# Mutations in a minibinder against a Christensenella helix-turn-helix protein

The target was a DNA-binding helix-turn-helix protein from Christensenella.

Target sequence: MDIDFIGDRISKLRSRKGVSQRDMSLSIGQSVGYINRIENKNALPSIPLLFYICDYLGVSLTDFFDTSIEEPALVSELHEETKSLNEQALRYMLGIAKELNKK

Starting binder sequence: DEAEEVYEEWLEAYEKLREVHKEKGAGIVIDSSGKKKHYFSLEELEDIREDIEDYKRRVEAAKAAGDDEMIRLLIIAARLVIAFYREQID

Predicted starting complex, target first:
């Protein structure tokens, strides 16, 4: 895991959420330039602030760090919807996912 | 105990950052490889030291709650922070 990861991950997830660096900074209780500094690799969030950032972005801390997940907020929502499905339903969902991953 | 090992690693990195401050002061410089290096002020070092103790408090609270997932997540976050600081030492 690259030390530039946090800034790059935040930039990607913020852009997908459709919010500006300034609006995000203010929403998490920080100065207007805060997210800009993190995304430009000039600062690193403290651990408490990383929790607030993940909550704001709608992702778990686990999925934030998982480089294989392109849409962690949507994956989290899908996980919650699938928890109560029976085995047959889950196998259909898995089959669809496998087919979609083919090029 | 992996969480305690990470705490000790973070303290070690912190002590090295303090030594760098004693030798080079504070500021942002370009090293011989062209990489940006952050030499931390005393105020920034105090903030780092407090972050280490905040991590320890969060780990202890998660252990008391039996929240093994939180402990794992705290370790992941702390290891990235340590890696970031180690880049500033070398």
């Amino acid at each position: 895991m690259d030390i530039d990861f946090i800034g790059d991950r935040i930039s990607k997830l913020r852009s997908r959420k459709g919010v500006s660096q300034r609006d995000m900074s203010l929403s998490i209780g920080q100065s207007v330039g805060y997210i800009n500094r993190i995304e430009n690799k000039n600062a690193l969030p403290s651990i408490p602030l990383l929790f607030y950032i993940c909550d704001y972005l709608g992702v778990s801390l686990t999925d934030f760090f998982d480089t294989s997940i392109e849409e962690p907020a949507l994956v989290s929502e899908l996980h919650e919807e699938t928890k109560s499905l029976n085995e047959q339903a889950l196998r259909y969902m898995l089959g669809i996912a496998k087919e979609l991953n083919k090029k | 105990d992996e969480a305690e090992e990470v705490y000790e690693e973070w303290l070690e990195a912190y002590e090295k950052l303090r030594e760098v401050h004693k030798e080079k002061g504070a500021g942002i410089v370009i090293d011989s490889s062209g990489k940006k290096k952050h030499y931390f002020s005393l105020e920034e070092l105090e903030d780092i030291r407090e972050d280490i103790e905040d991590y320890k408090r969060r780990v202890e609270a998660a252990k008391a709650a039996g929240d093994d997932e939180m402990i794992r997540l705290l370790i992941i976050a702390a290891r990235l922070v340590i890696a970031f600081y180690r880049e500033q030492i070398d």

All structures and binding outcomes below were predicted rather than measured, and experiments might show something different.

## Strand 2 and helix 3 of the binder

In trial 1, Lys36Arg in binder strand 2 left predicted binding about where it was. The starting design had no reliable placement on the target, while in the variant Arg36 lay against target Asn42 and hydrogen-bonded to it. This charge-preserving swap brought no clear advantage, so the starting design remained the baseline.

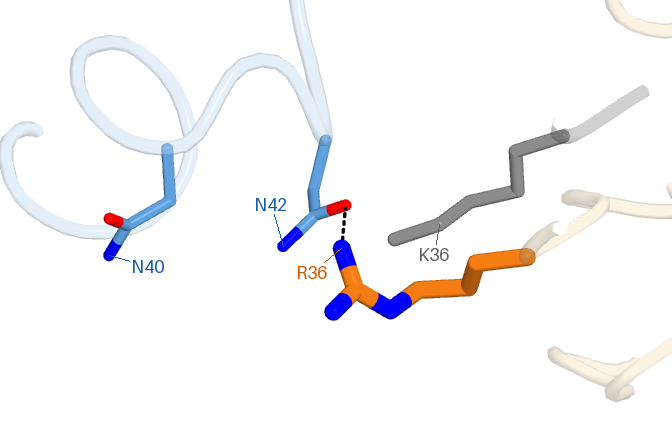
Lys36Arg is shown with the old side chain in gray, the new one in orange, and target Asn40 and Asn42 in blue. Throughout, dashed lines are the polar contacts of just the one model drawn; the text goes by what most predictions agree on, which may be fewer bonds.

In trial 2, Phe84Met in helix 3 lowered the computed affinity. A flexible side chain replaced an aromatic ring, but neither version docked convincingly, so no particular contact could be blamed.

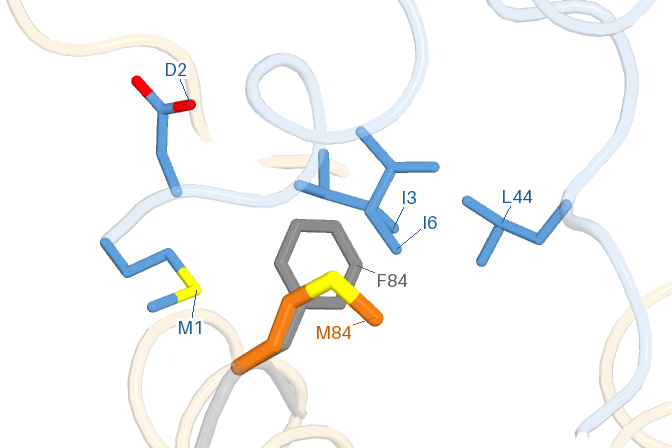
Phe84Met is shown with target Met1, Asp2, Ile3, Ile6 and Leu44, the old binder overlaid on the new pose.

The predicted outcome of trial 3, Leu74Phe in helix 3, was a loss of target engagement. The position stayed hydrophobic and became bulkier, and the binder's placement remained uncertain.

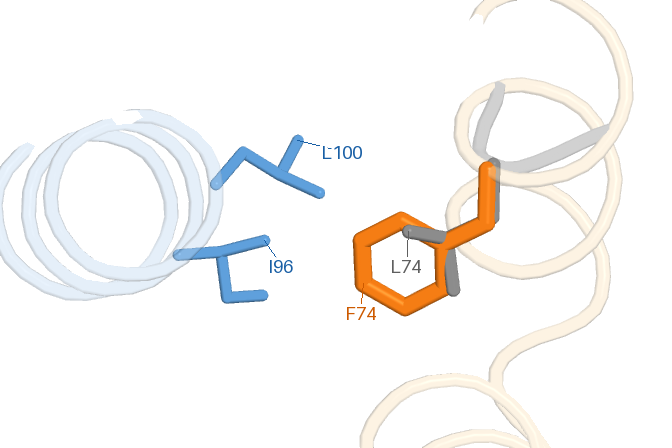
Leu74Phe is shown with target Ile96 and Leu100, the old binder overlaid on the new pose.

Modelled binding also worsened with Leu74Asp in trial 4. Both a large aromatic and a short acidic side chain had thus fared worse than leucine, with no dependable complex to show why.

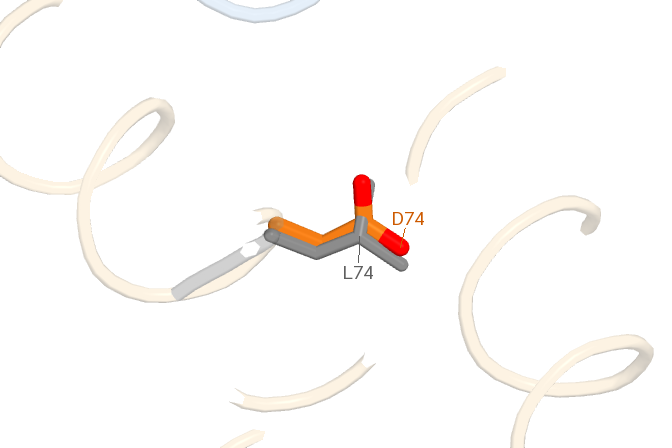
Leu74Asp is shown with the old binder overlaid on the new pose and no target residue near enough to draw.

In trial 5, placing Glu69Tyr in the baseline shifted predicted binding unfavorably. Exchanging a negative charge for an aromatic ring early in helix 3 left the binding mode unresolved.

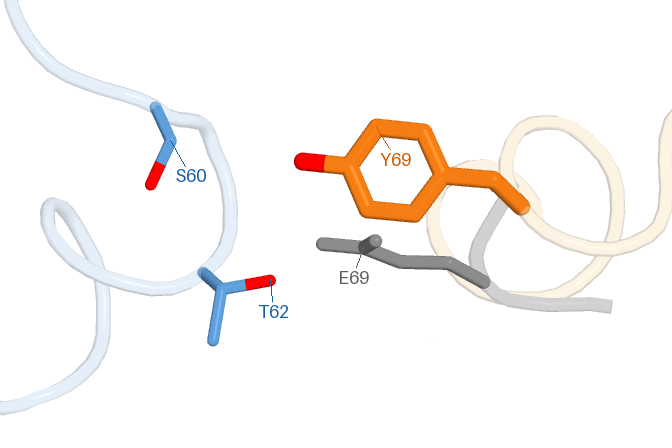
Glu69Tyr is shown with target Ser60 and Thr62.

In silico, Ile76Glu lowered affinity in trial 6. It put a charge at a hydrophobic position of helix 3, though the models were too uncertain to tie the loss to a contact.

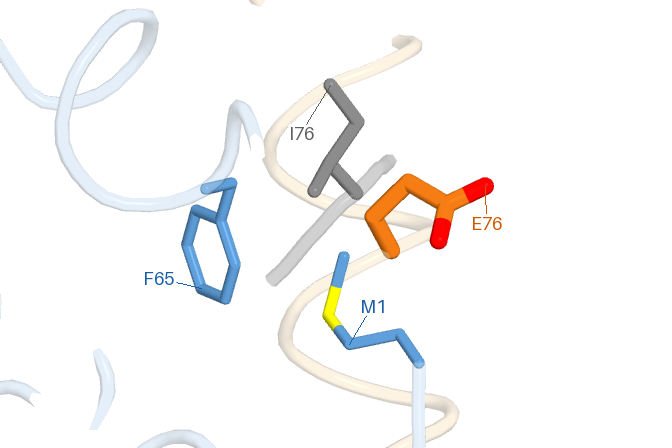
Ile76Glu is shown with target Met1 and Phe65.

The computed result of trial 7, Leu80Arg, was weaker engagement. A positive charge one turn further along helix 3 likewise produced no well-defined complex.

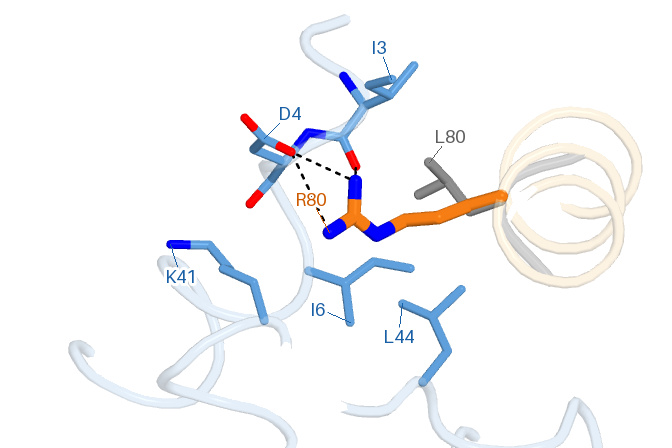
Leu80Arg is shown with target Ile3, Asp4, Ile6, Lys41 and Leu44, the old binder overlaid on the new pose.

With Glu87Leu in trial 8, predicted binding worsened. Added hydrophobic surface near the end of helix 3 did not settle the binder on the target, and the baseline was still the starting design.

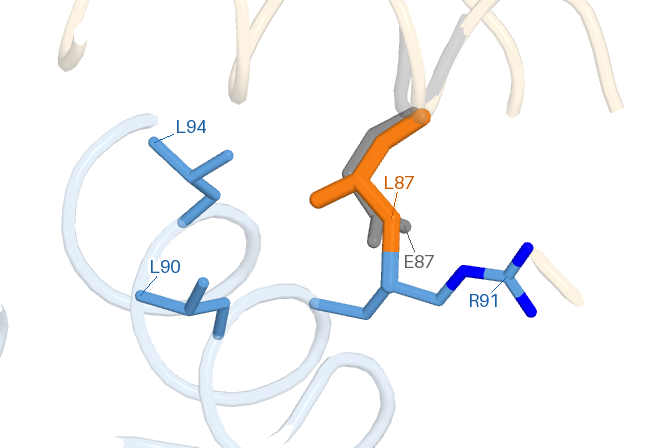
Glu87Leu is shown with target Leu90, Arg91 and Leu94, the old binder overlaid on the new pose.

## The middle of helix 3

In trial 9, Val81Phe produced a large favorable shift in predicted binding. The binder now took a defined position, with Phe81 against target Ile6 and the stretch formed by Leu44, Pro45, Ser46 and Ile47. A phenyl ring reaches further than valine and offers a broad nonpolar face, which probably let it anchor helix 3 in this mostly hydrophobic patch. The mutation was carried forward as the new baseline.

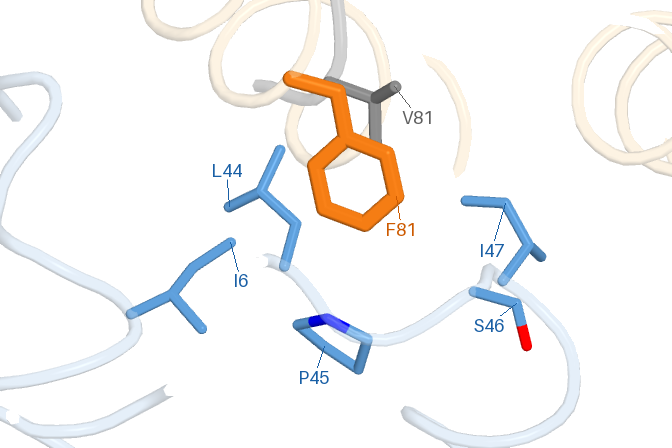
Val81Phe is shown with target Ile6, Leu44, Pro45, Ser46 and Ile47.

In trial 10, Ala77Ile raised the computed affinity. One helical turn from binder Phe81, alanine had touched only target Phe65, whereas isoleucine also reached target Ile47, Leu50 and Leu61. The larger side chain appeared to fill hydrophobic space that a methyl group had left open.

Elsewhere, binder Trp10 and Tyr55 gained contact with target Ile47, while binder Leu74, Ile76 and Phe81 lost contact with target Phe51, Met1 and Ser46, respectively. The baseline became Val81Phe + Ala77Ile.

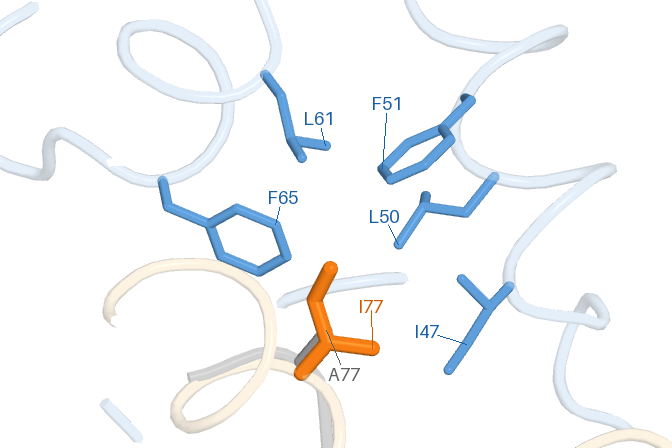
Ala77Ile is shown with target Ile47, Leu50, Phe51, Leu61 and Phe65.

The predicted outcome of trial 11, Ile76Ala, was a large loss of engagement. Ile76 had rested on target Phe65, and alanine made no lasting contact. Binder Glu69 also lost its hydrogen bond to target Thr62, binder Ile77 parted from target Leu50, and binder Leu80 moved from target Met1 to Asp2 and Ile3. These wider changes suggested that Ile76 helped seat the whole helix, and it was retained.

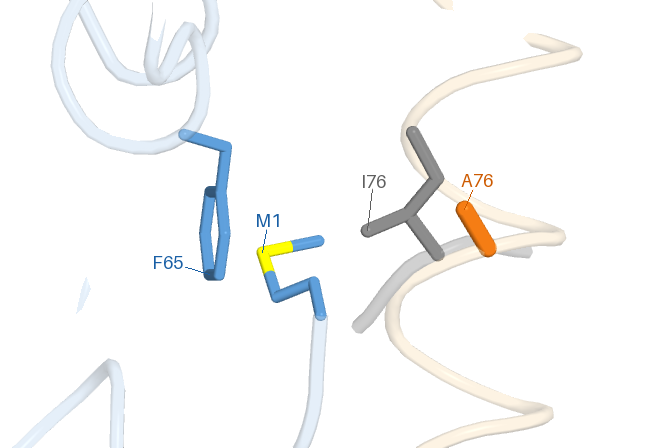
Ile76Ala is shown with target Met1 and Phe65.

## Helix 2 and the later turns of helix 3

Modelled binding held roughly steady in trial 12, with Tyr55Phe in helix 2. Either ring lay against target Ile47, implying that the tyrosine hydroxyl contributed little there. The baseline kept tyrosine.

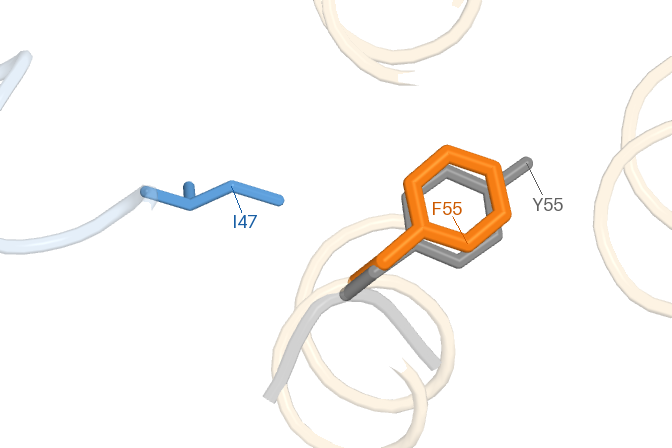
Tyr55Phe is shown with target Ile47.

In trial 13, Ala83Val in helix 3 shifted predicted binding unfavorably and was not kept. Alanine had only grazed target Ile3 and valine made fuller contact with it, but binder Leu80 lost its contact with target Phe65. The branched side chain, which is also less suited to a helix than alanine, may have disturbed packing that mattered more than the contact it added.

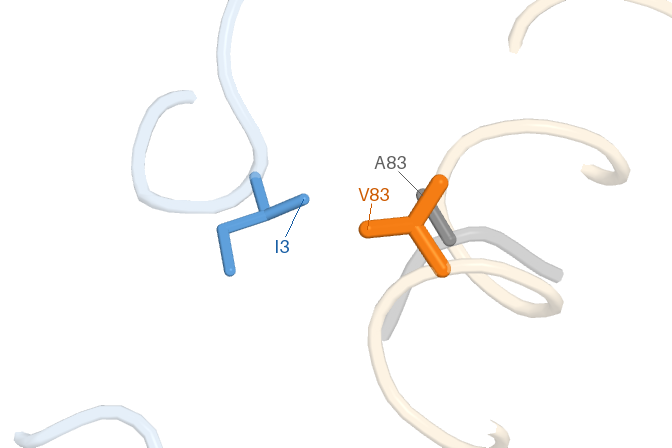
Ala83Val is shown with target Ile3.

In silico, Phe84Val in helix 3 sharply lowered affinity in trial 14. The ring had covered target loop residues Ala43 and Leu44. Valine kept target Leu44 and picked up Ile3 but no longer reached Ala43, while binder Ile76 gained contact with target Met1. The new contacts apparently could not make up for reduced coverage of the loop, and Phe84 stayed.

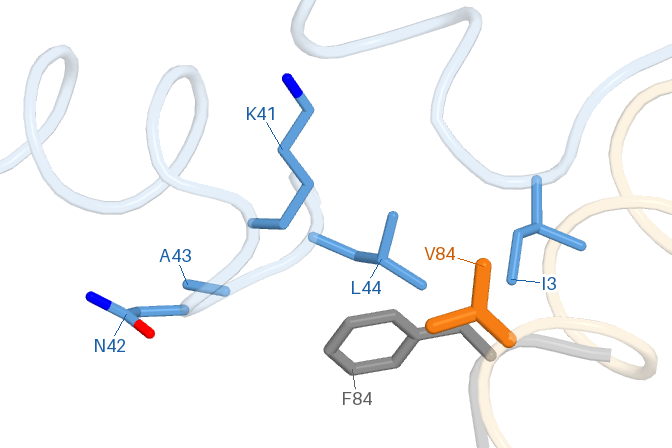
Phe84Val is shown with target Ile3, Lys41, Asn42, Ala43 and Leu44.

## The C-terminus and the aromatic residues of helix 3

The computed result of trial 15, Asp90Gln in the binder's C-terminal loop, was improved engagement. Neither side chain held a persistent contact with the target. Elsewhere, binder Met70, Ile76 and Phe81 gained packing against target Leu61, Met1 and Ile47, respectively, the last a contact also seen in trial 9. Binder His38 lost a hydrogen bond to the backbone of target Asn42.

Removing a negative charge at the end of helix 3 may have acted indirectly, but the contacts did not establish a cause. The baseline became Val81Phe + Ala77Ile + Asp90Gln.

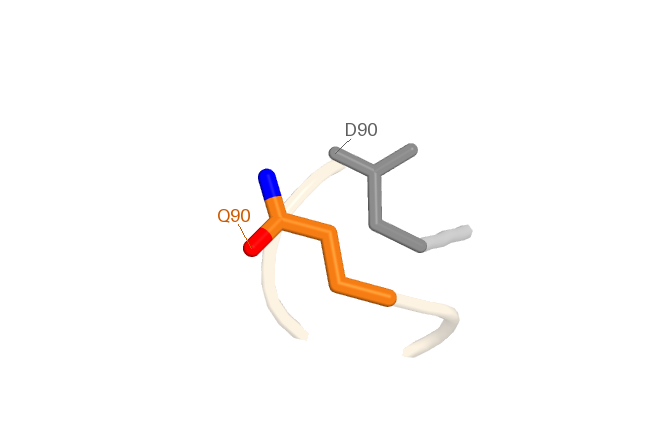
Asp90Gln is shown with no target residue near enough to draw.

With Phe84Thr in trial 16, predicted binding worsened greatly. In this baseline Phe84 spanned target Lys41, Ala43 and Leu44, whereas threonine touched only Leu44. Binder Phe81 also lost contact with target Ile47. Threonine resembles valine in shape but is more polar, so their shared result pointed to the missing ring as the likely cause. The baseline was unchanged.

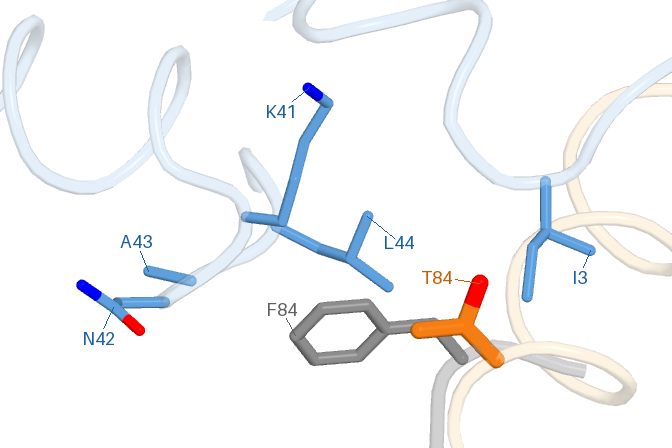
Phe84Thr is shown with target Ile3, Lys41, Asn42, Ala43 and Leu44.

In trial 17, Phe84Ala caused a large unfavorable shift in modelled binding and was also set aside. Alanine merely brushed target Ile3 and Leu44, and binder Phe81 again separated from target Ile47. Because alanine favors helices, poor helix formation was an unlikely common explanation for the losses at position 84. Insufficient reach across the target loop fitted valine, threonine and alanine alike.

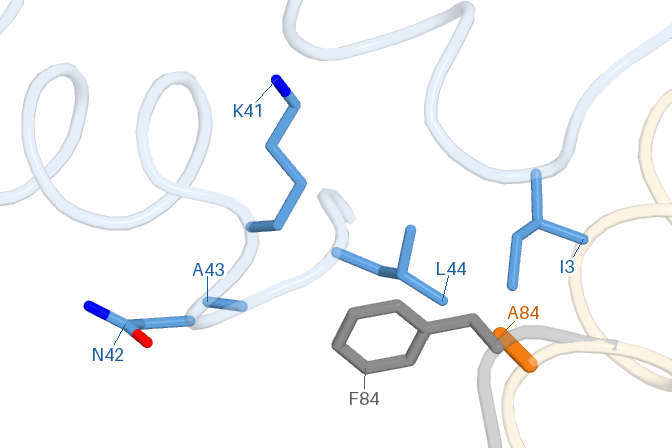
Phe84Ala is shown with target Ile3, Lys41, Asn42, Ala43 and Leu44.

In trial 18, Phe81Arg greatly lowered the computed affinity. Phenylalanine had nestled among target Ile6, Leu44, Pro45 and Ile47. Arginine hydrogen-bonded to the backbone of target Leu44 and Pro45 but kept packing only with Leu44. Binder Trp10 lost contact with target Ile47, and binder Asp51 lost both its contact with target Ser46 and its hydrogen bond to the target Ile47 backbone.

Binder Leu74 and Phe84 gained contact with target Ile47 and Asn42, respectively. The new interactions probably could not repay the cost of losing the ring and placing a charge in a nonpolar patch, and Phe81 was retained.

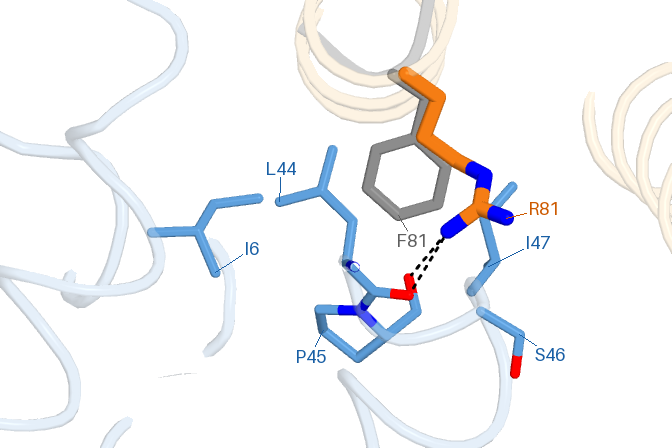
Phe81Arg is shown with target Ile6, Leu44, Pro45, Ser46 and Ile47.

## The whole interface

The best design overall was Val81Phe + Ala77Ile + Asp90Gln. Its predicted binding was far better than that of the starting design, and its interface was modelled with confidence.

Final binder sequence: DEAEEVYEEWLEAYEKLREVHKEKGAGIVIDSSGKKKHYFSLEELEDIREDIEDYKRRVEAAKAAGDDEMIRLLIIIARLFIAFYREQIQ

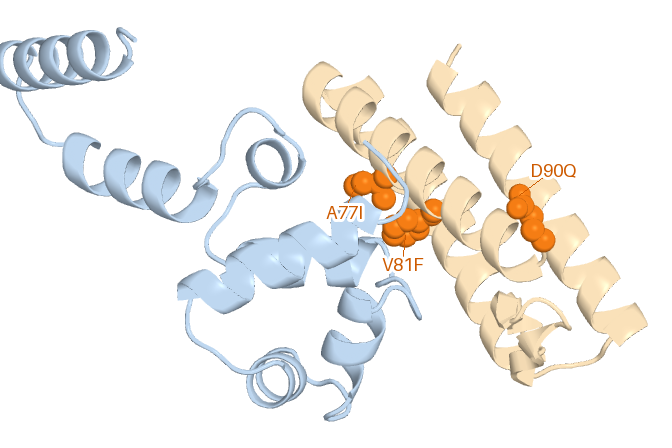
The final complex is shown with the target in pale blue, the binder in pale orange, and side chains that differ from the start as orange spheres.

The predictions favored a hydrophobic face on binder helix 3, laid across the target's N-terminal residues, its Lys41 to Ser46 loop and the helical surface around Ile47 and Phe65. Phenylalanine was the best residue tried at binder position 81, against target Ile6, Leu44, Pro45 and Ile47, and at position 84, over the loop. Isoleucine was preferred to alanine at positions 76 and 77, both beside target Phe65. Binder Met70, Leu73, Leu80 and Tyr85 extended this face, although their contributions in the docked complex were not tested individually.

Around that core, binder Lys36, Asp51 and Glu69 hydrogen-bonded to target Asn42, the Ile47 backbone and Thr62, respectively. Binder position 55 accepted tyrosine or phenylalanine, and position 90 favored glutamine over aspartate without steadily touching the target.

The predictions argued against small side chains at binder positions 76 and 84, arginine at 81, and valine in place of alanine at 83. Charges at 76 and 80 were also disfavored, though only in designs whose placement was uncertain. Above all, the models favored well-fitted aromatic and aliphatic side chains along helix 3, and extra contacts or hydrogen bonds did not help when they came at the expense of that packing.